Nanobody mutants against a bacterial multi-ubiquitin domain-containing protein

The target is a multi-ubiquitin domain-containing protein from bacteria.

Target sequence: MNQVDSQSAAAQQVPPAAKPDKHVVTVTVDGQAKEVARGNHLVSEFKASVGVPADYELDQVVDGEFKPLADDATLHIKGGEVFVSHVRRGGSS

Starting nanobody, numbered sequentially along the chain: QVQLQESGGGLVQAGGSLRLSCAVSGISVSTSRMYWYRQAPGKQRELVAIIFPNDFILYADSAKGRFTISRDNTKNTVYLQMDNLKPEDTAVYYCNAEGGGRSYWGQGTQVTVSS

In silico complex, binder last:
């Protein structure tokens, strides 16, 4: 009797304090979480900031569609966006 | 020499299933980004699914809930299980691997879904 685990209190974990003191949000790039500034980004600069090589193509995943982003386009980041990068056209040269 | 060889395509009735395989030599599927793409006649190639080395997986909306990407590191092979197939899934399916700044492609396998 009484190997009742006596209601462990493990469910009382308090989430970490969520006090963002910056306008930084999280996105996912190639399966990894990245922190980036909220707001507008030039795509070419965004790629550099998240570690995507300049000659890679970047797609945004939106509603299950992969939408290519031109390097000279403006990307609006609000948090939670998902991106994948690709080696351009599989080709060297 | 890196080689990717797709197999498992064929003709199937709507509602049916197929399992595609991509046998890889020359690089490890466990350390490469592995992709499935497809291209229907007259359309641009589209991404279907990705499996990353850390086992993160993404699906195109058209594949969610019906297709499953997986890999077997022992056989150095990546799979695409396709269920509840529809005529619009008719395409050549390509396996693609990215690693070390390089991209490698298979020759593709034809999937044809008849109604």
């Amino acid at each position: 009797m009484n190997q009742v685990d006596s209601q462990s209190a493990a469910a009382q974990q308090v989430p970490p304090a969520a006090k963002p003191d910056k306008h930084v949000v999280t996105v996912t790039v190639d399966g990894q979480a990245k922190e980036v500034a909220r707001g507008n980004h030039l795509v070419s600069e965004f790629k550099a900031s998240v570690g995507v090589p300049a000659d890679y193509e970047l797609d945004q995943v939106v509603d299950g569609e992969f939408k290519p982003l031109a390097d000279d386009a403006t990307l609006h980041i609000k948090g939670g966006e998902v991106f994948v990068s690709h080696v351009r056209r599989g080709g060297s040269s | 020499q890196v080689q990717l060889q797709e197999s498992g395509g064929g003709l199937v009735q709507a509602g049916g299933s197929l399992r595609l395989s991509c046998a890889v030599s020359g690089i490890s599927v466990s350390t490469s980004r592995m992709y499935w793409y497809r291209q229907a006649p007259g359309k641009q190639r589209e991404l279907v699914a990705i499996i990353f080395p850390n086992d993160f997986i993404l699906y195109a909306d058209s594949a969610k809930g019906r297709f499953t990407i997986s890999r077997d590191n022992t056989k150095n092979t990546v799979y695409l299980q396709m269920d509840n197939l529809k005529p619009e899934d008719t395409a050549v399916y390509y396996c693609n691997a990215e690693g070390g700044g390089r991209s490698y492609w298979g020759q593709g396998t034809q999937v044809t879904v008849s109604s």

Every structure and binding outcome here comes from prediction, and none has been measured.

Relative to the starting baseline, would G101A+R102Y in CDR3 be expected to raise or lower binding?

Result: Neither; it would likely stay about the same. The nanobody has no reliable placement on the target before or after, so there are no contacts to compare. The baseline stands.

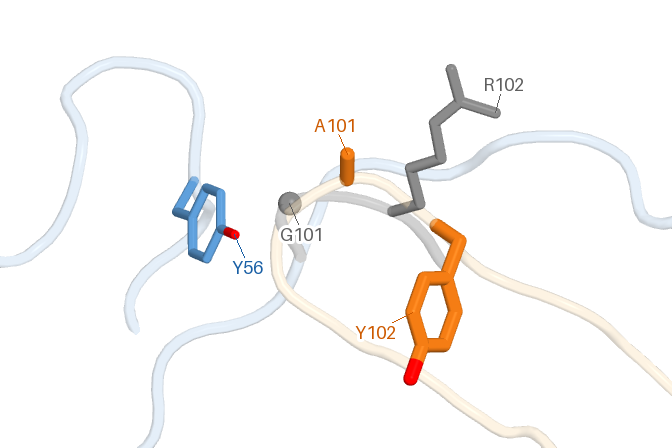
G101A+R102Y near target Y56, with old side chains gray, new ones orange and target residues blue. Throughout, dashed lines are the polar contacts of just the one model drawn; the text follows the consensus of the predictions, so the two can differ.

Say whether V29I+R33K+F56Y, in CDR1 and CDR2, helps or hurts predicted binding.

Result: It helps greatly, and a well-defined complex appears. Binder K33 forms a salt bridge with target D30 and a hydrogen bond to the target's S85 backbone. Binder Y56 rests against target T28 and G31, while I29 makes no consistent contact. Charge pairing and a ring against a flat patch may both contribute, though neither is tested alone. This becomes the baseline.

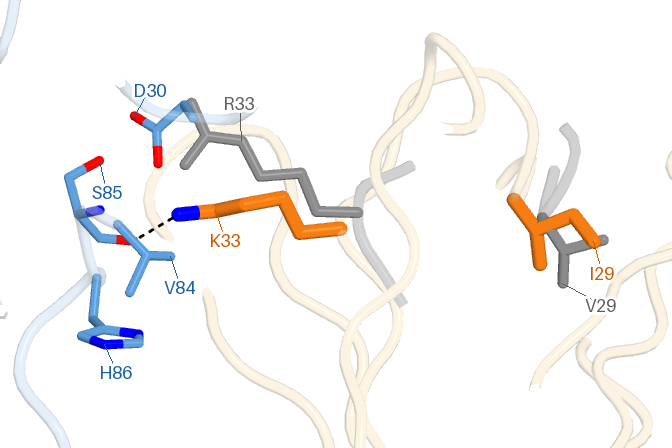
R33K+V29I with target D30, V84, S85 and H86.

Would dropping Y35P+Y56I+L58V, in CDR1 and CDR2, from the panel mean missing a better predicted binder?

Result: No; predicted binding falls sharply. In the baseline, binder Y35 hydrogen-bonds to and packs against target H86, binder Y56 covers target T28 and G31, and L58 meets target F66 and V82. The mutant cannot be placed reliably. Proline may distort its strand, and two rings are lost, but the causes cannot be separated.

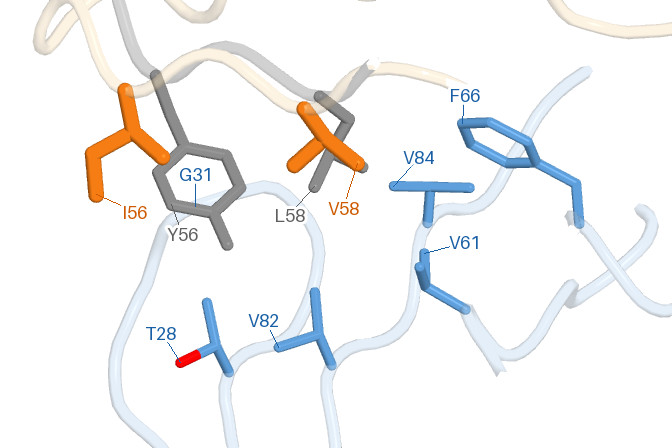
L58V+Y56I with target T28, G31, V61, F66, V82 and V84.

Is there any predicted binding penalty from F52R in CDR2 plus G101Q in CDR3?

Result: Yes, a large one, and the complex becomes uncertain. Binder F52 had lain against target D30 and V84, while G101 only grazed target Y56 and V87. Arginine might pair with an aspartate, but is probably a poor substitute for a ring beside valine.

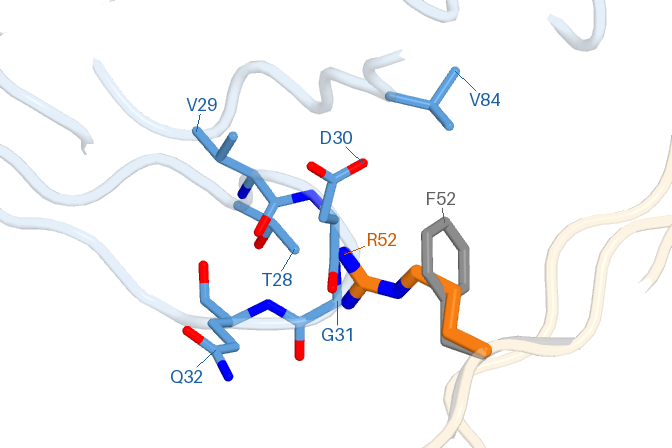
F52R laid onto the earlier pose, with target T28, D30, G31 and V84.

Would Y35F in CDR1 plus R102F in CDR3 be expected to raise or lower binding?

Result: Raise it, most likely. Binder F35 still packs against target H86, though it lacks tyrosine's hydroxyl and loses the hydrogen bond, so that bond appears dispensable. F102 brushes target V87 just as arginine did. The contacts do not explain the gain. Both mutations join the baseline.

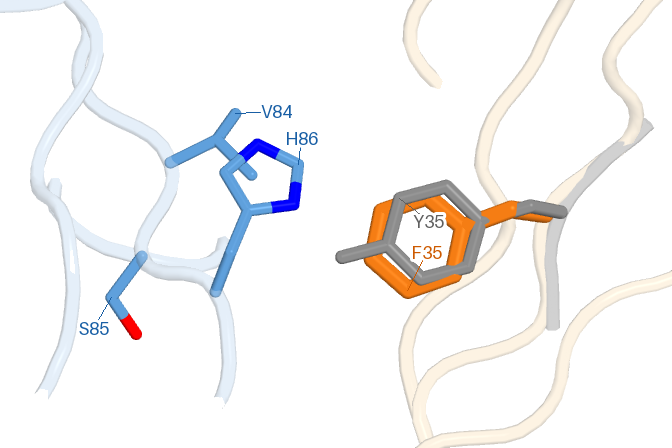
Y35F with target V84, S85 and H86.

Does F35S in CDR1 plus L58V in CDR2 help or hurt in the prediction?

Result: It helps, and becomes the baseline. Binder S35 gives up the contact with target H86, while binder K33 gains a hydrogen bond to that histidine. K33 loses its salt bridge to target D30 and a bond to target S85, though it still holds the S85 backbone. The shorter V58 meets target V61 and F66 instead of F66 and V82, and binder I50 leaves target F66. Smaller side chains may let the surfaces settle differently. L58V's earlier partners now look the likelier cause of that mutant's decline.

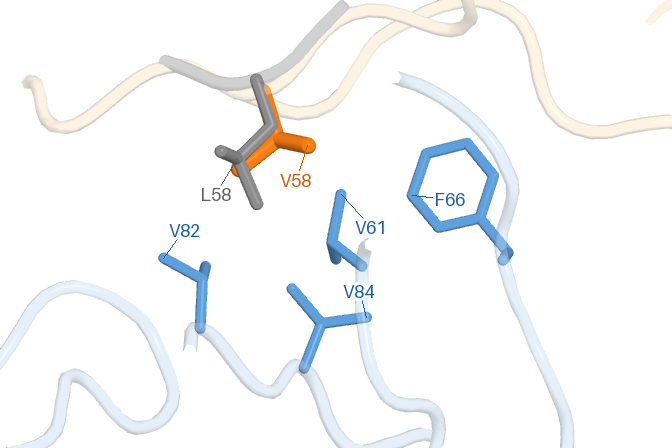
L58V with target V61, F66, V82 and V84.

If Y59L in CDR2 plus G101M in CDR3 were left off the panel, would a better predicted binder be lost?

Result: No; predicted binding declines. Binder L59 skims target G64 and F66 as tyrosine did. M101 adds a glancing contact with target D55 to those with Y56 and V87, and the binder's G100 backbone gains a hydrogen bond to target Y56. These additions leave the decline unexplained.

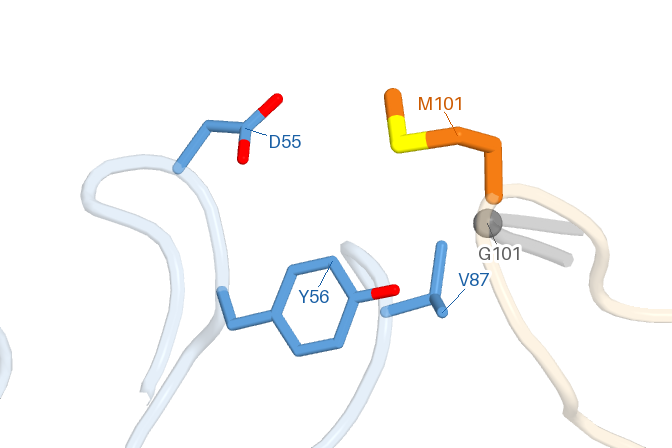
G101M with target D55, Y56 and V87.

Does I50V+Y56R in CDR2 carry a predicted binding penalty?

Result: Yes, a heavy one, with no dependable pose remaining. Binder I50 had packed against target V84, and binder Y56 against target T28 and G31. Valine may fall short of its hydrophobic partner, and flexible, charged arginine may poorly replace a flat ring.

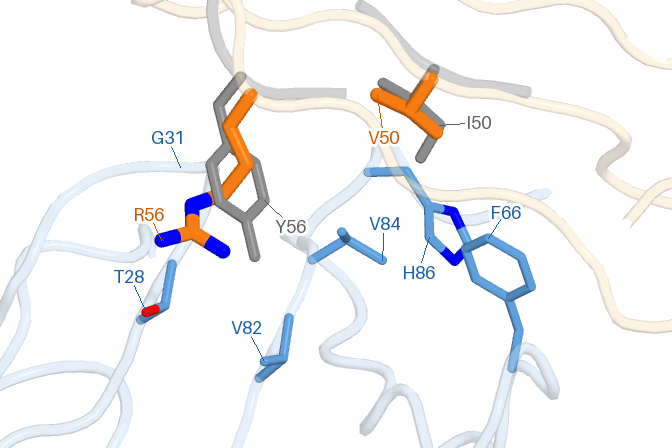
Y56R+I50V with target T28, G31, F66, V82, V84 and H86.

Relative to the baseline, should F52I+Y59F in CDR2 raise or lower predicted binding?

Result: Lower it, by a wide margin, and the placement becomes unreliable. Binder Y59 only skimmed target G64 and F66 and loses just a hydroxyl. Suspicion therefore falls on F52I, whose branched side chain may not span target D30 and V84 as the ring did.

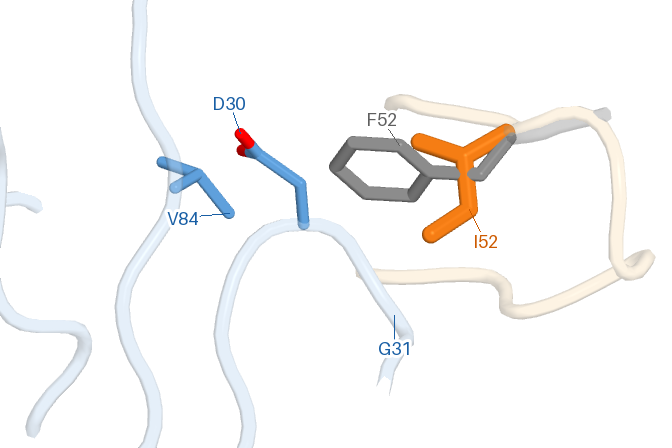
F52I laid onto the earlier pose, with target D30, G31 and V84.

Say whether F52V in CDR2 plus E98H in CDR3 is predicted to help or hurt.

Result: It hurts badly, leaving no well-defined complex. Valine offers less surface than binder F52 for target D30 and V84. Binder E98 had packed against target H86 and V87 and hydrogen-bonded to the V87 backbone, a reach histidine may not match. Either loss could be responsible.

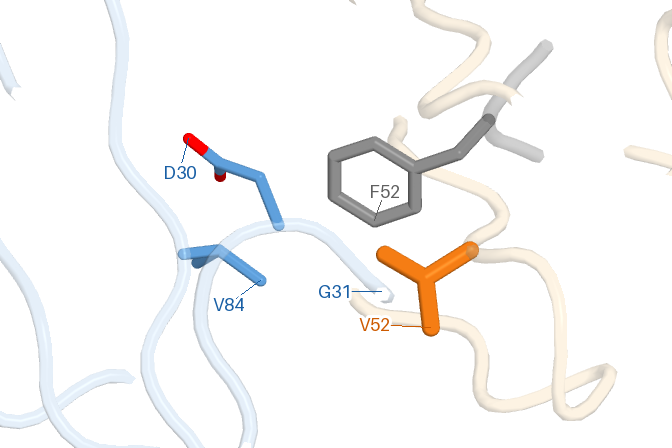
F52V with target D30, G31 and V84.

Would skipping F52L+Y59L in CDR2 mean overlooking a better predicted binder?

Result: No; predicted binding drops steeply. Binder L52 keeps target D30 but loses V84, and L59 grazes target G64 but no longer F66. Y59L cost less when paired with G101M, which suggests, without proving, that the ring's reach to target V84 matters.

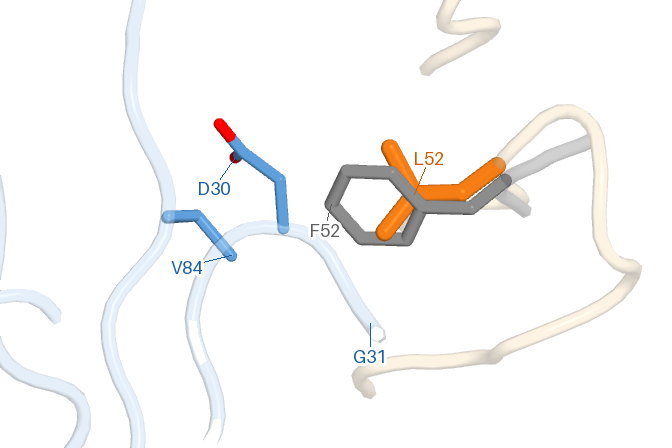
F52L with target D30, G31 and V84.

Any predicted penalty from Y56T+Y59W in CDR2?

Result: Yes, a penalty. Binder T56 stays against target G31 and gains a hydrogen bond to its backbone, but no longer reaches target T28. W59 brushes target G64 and F66 as before, despite its size. The new bond may not repay the lost ring packing.

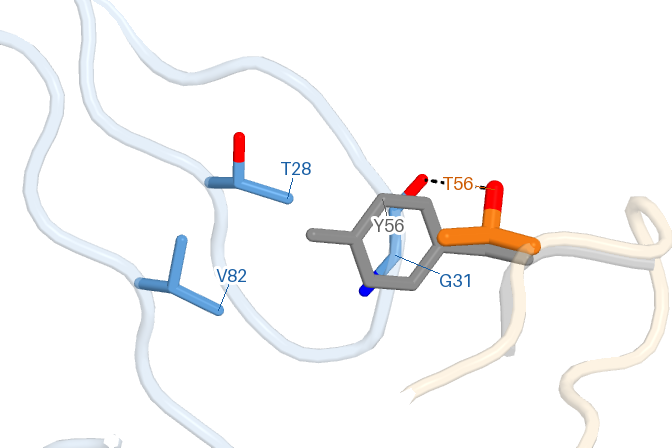
Y56T with target T28, G31 and V82.

Would K33Q in CDR1 plus Y56N+Y59G in CDR2 be expected to strengthen or weaken binding?

Result: Weaken it greatly, and no trustworthy pose emerges. Binder K33 had hydrogen-bonded to target H86 and the S85 backbone, binder Y56 had covered target T28 and G31, and Y59 had skimmed target G64 and F66. Asparagine offers less packing surface and glycine may loosen the strand, but no single cause stands out.

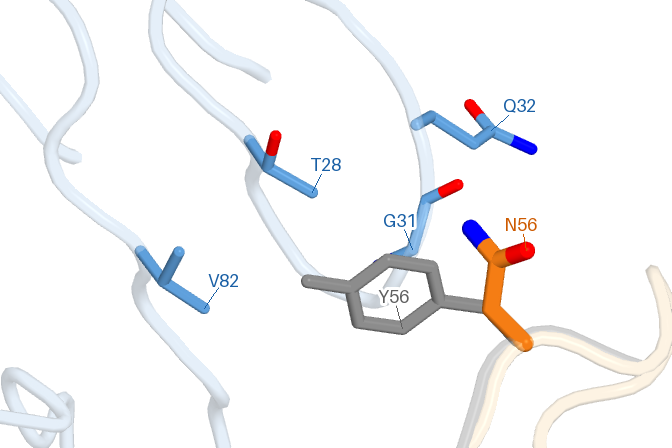
Y56N laid onto the earlier pose, with target T28, G31, Q32 and V82.

In the prediction, does Y59R in CDR2 plus G101L in CDR3 help or hurt?

Result: It hurts considerably. Binder R59 keeps the faint contacts with target G64 and F66. L101 grazes target Y56 but loses V87, and the binder's G100 backbone again bonds to target Y56. Such small changes do not account for the drop, though losing glycine may restrict the loop.

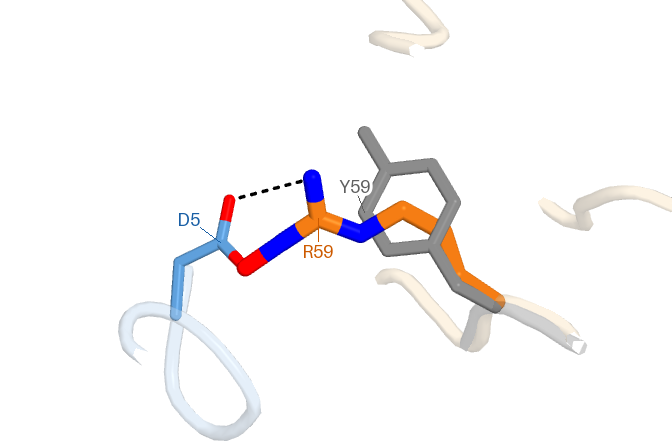
Y59R near target D5, with the old binder laid onto the new pose.

Would cutting Y56L in CDR2 plus S103Q in CDR3 from the panel forfeit a better predicted binder?

Result: No; it is predicted to bind far more weakly, with no reliable placement. Leucine lacks the flat face that binder Y56 laid on target T28 and G31. Binder S103 had sat against target V87, where glutamine may be too long.

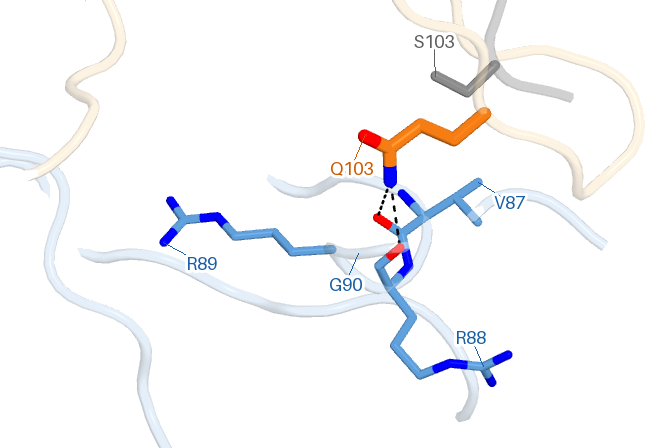
S103Q with target V87, R88, R89 and G90.

Is a binding penalty expected from K33Q in CDR1 plus G101R+F102S in CDR3?

Result: Yes, a penalty is predicted. Binder Q33 keeps the hydrogen bond to the target's S85 backbone but loses the one to H86. R101 packs against target P53 and Y56 and leaves V87, while S102 brushes target V87 as phenylalanine did. The lost histidine bond is one plausible cause.

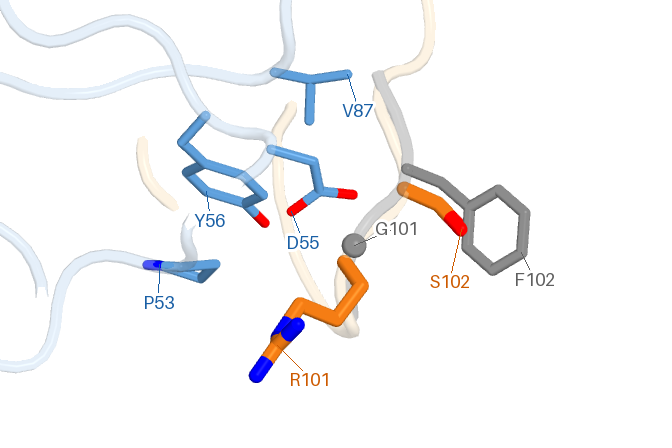
G101R+F102S with target P53, D55, Y56 and V87.

Would K33G+I50F+S103N, spread over all three CDRs, be expected to raise or lower binding?

Result: Lower it sharply, leaving the pose uncertain. Glycine cannot make binder K33's side-chain bonds to target S85 and H86. Phenylalanine may crowd target V84 where I50 fitted, and asparagine may crowd target V87 where S103 sat.

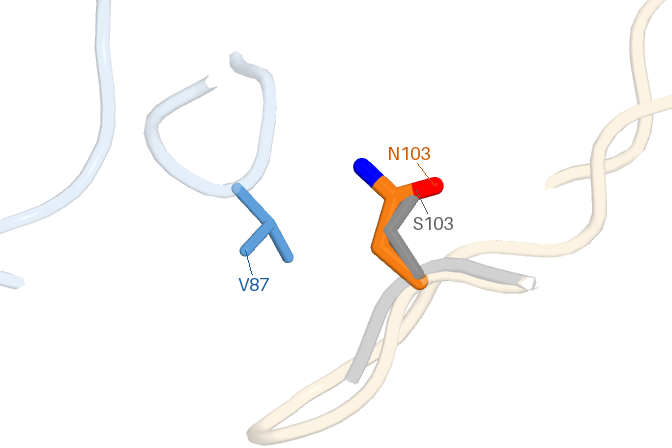
S103N laid onto the earlier pose, with target V87.

The best design is the baseline established by F35S+L58V. It carries V29I+R33K+Y35S+F56Y+L58V+R102F relative to the start, has a confidently modelled interface and is predicted to bind far better.

Final sequence: QVQLQESGGGLVQAGGSLRLSCAVSGISISTSKMSWYRQAPGKQRELVAIIFPNDYIVYADSAKGRFTISRDNTKNTVYLQMDNLKPEDTAVYYCNAEGGGFSYWGQGTQVTVSS

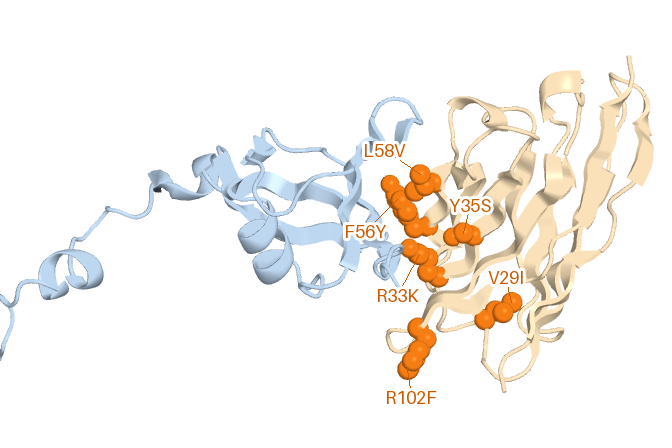
The final complex, with the target pale blue, the binder pale orange and side chains that differ from the start as orange spheres.

The predictions favor a binder that covers the target's strand from V84 to V87 and the patches on either side. Binder K33 supplies a long hydrogen-bond donor for target S85 and H86, E98 holds target H86 and V87, and a small S103 sits against target V87. In CDR2, aromatic rings are favored at 52, against target D30 and V84, and at 56, against target T28 and G31, whose backbone also bonds to binder N54. Aliphatic side chains suit the hydrophobic surface: binder I50 on target V84, V58 on target V61 and F66, and framework L47 on target F66. The binder's framework D61 adds a backbone hydrogen bond with target G64, and binder position 35 does well with a small serine.

The predictions disfavor replacing binder F52, Y56 or K33, resizing I50 and enlarging S103. Changing the lightly touching Y59 or G101 brings no predicted gain, even when contacts are added. Because every mutant combines mutations, these preferences remain inferences from the overall pattern.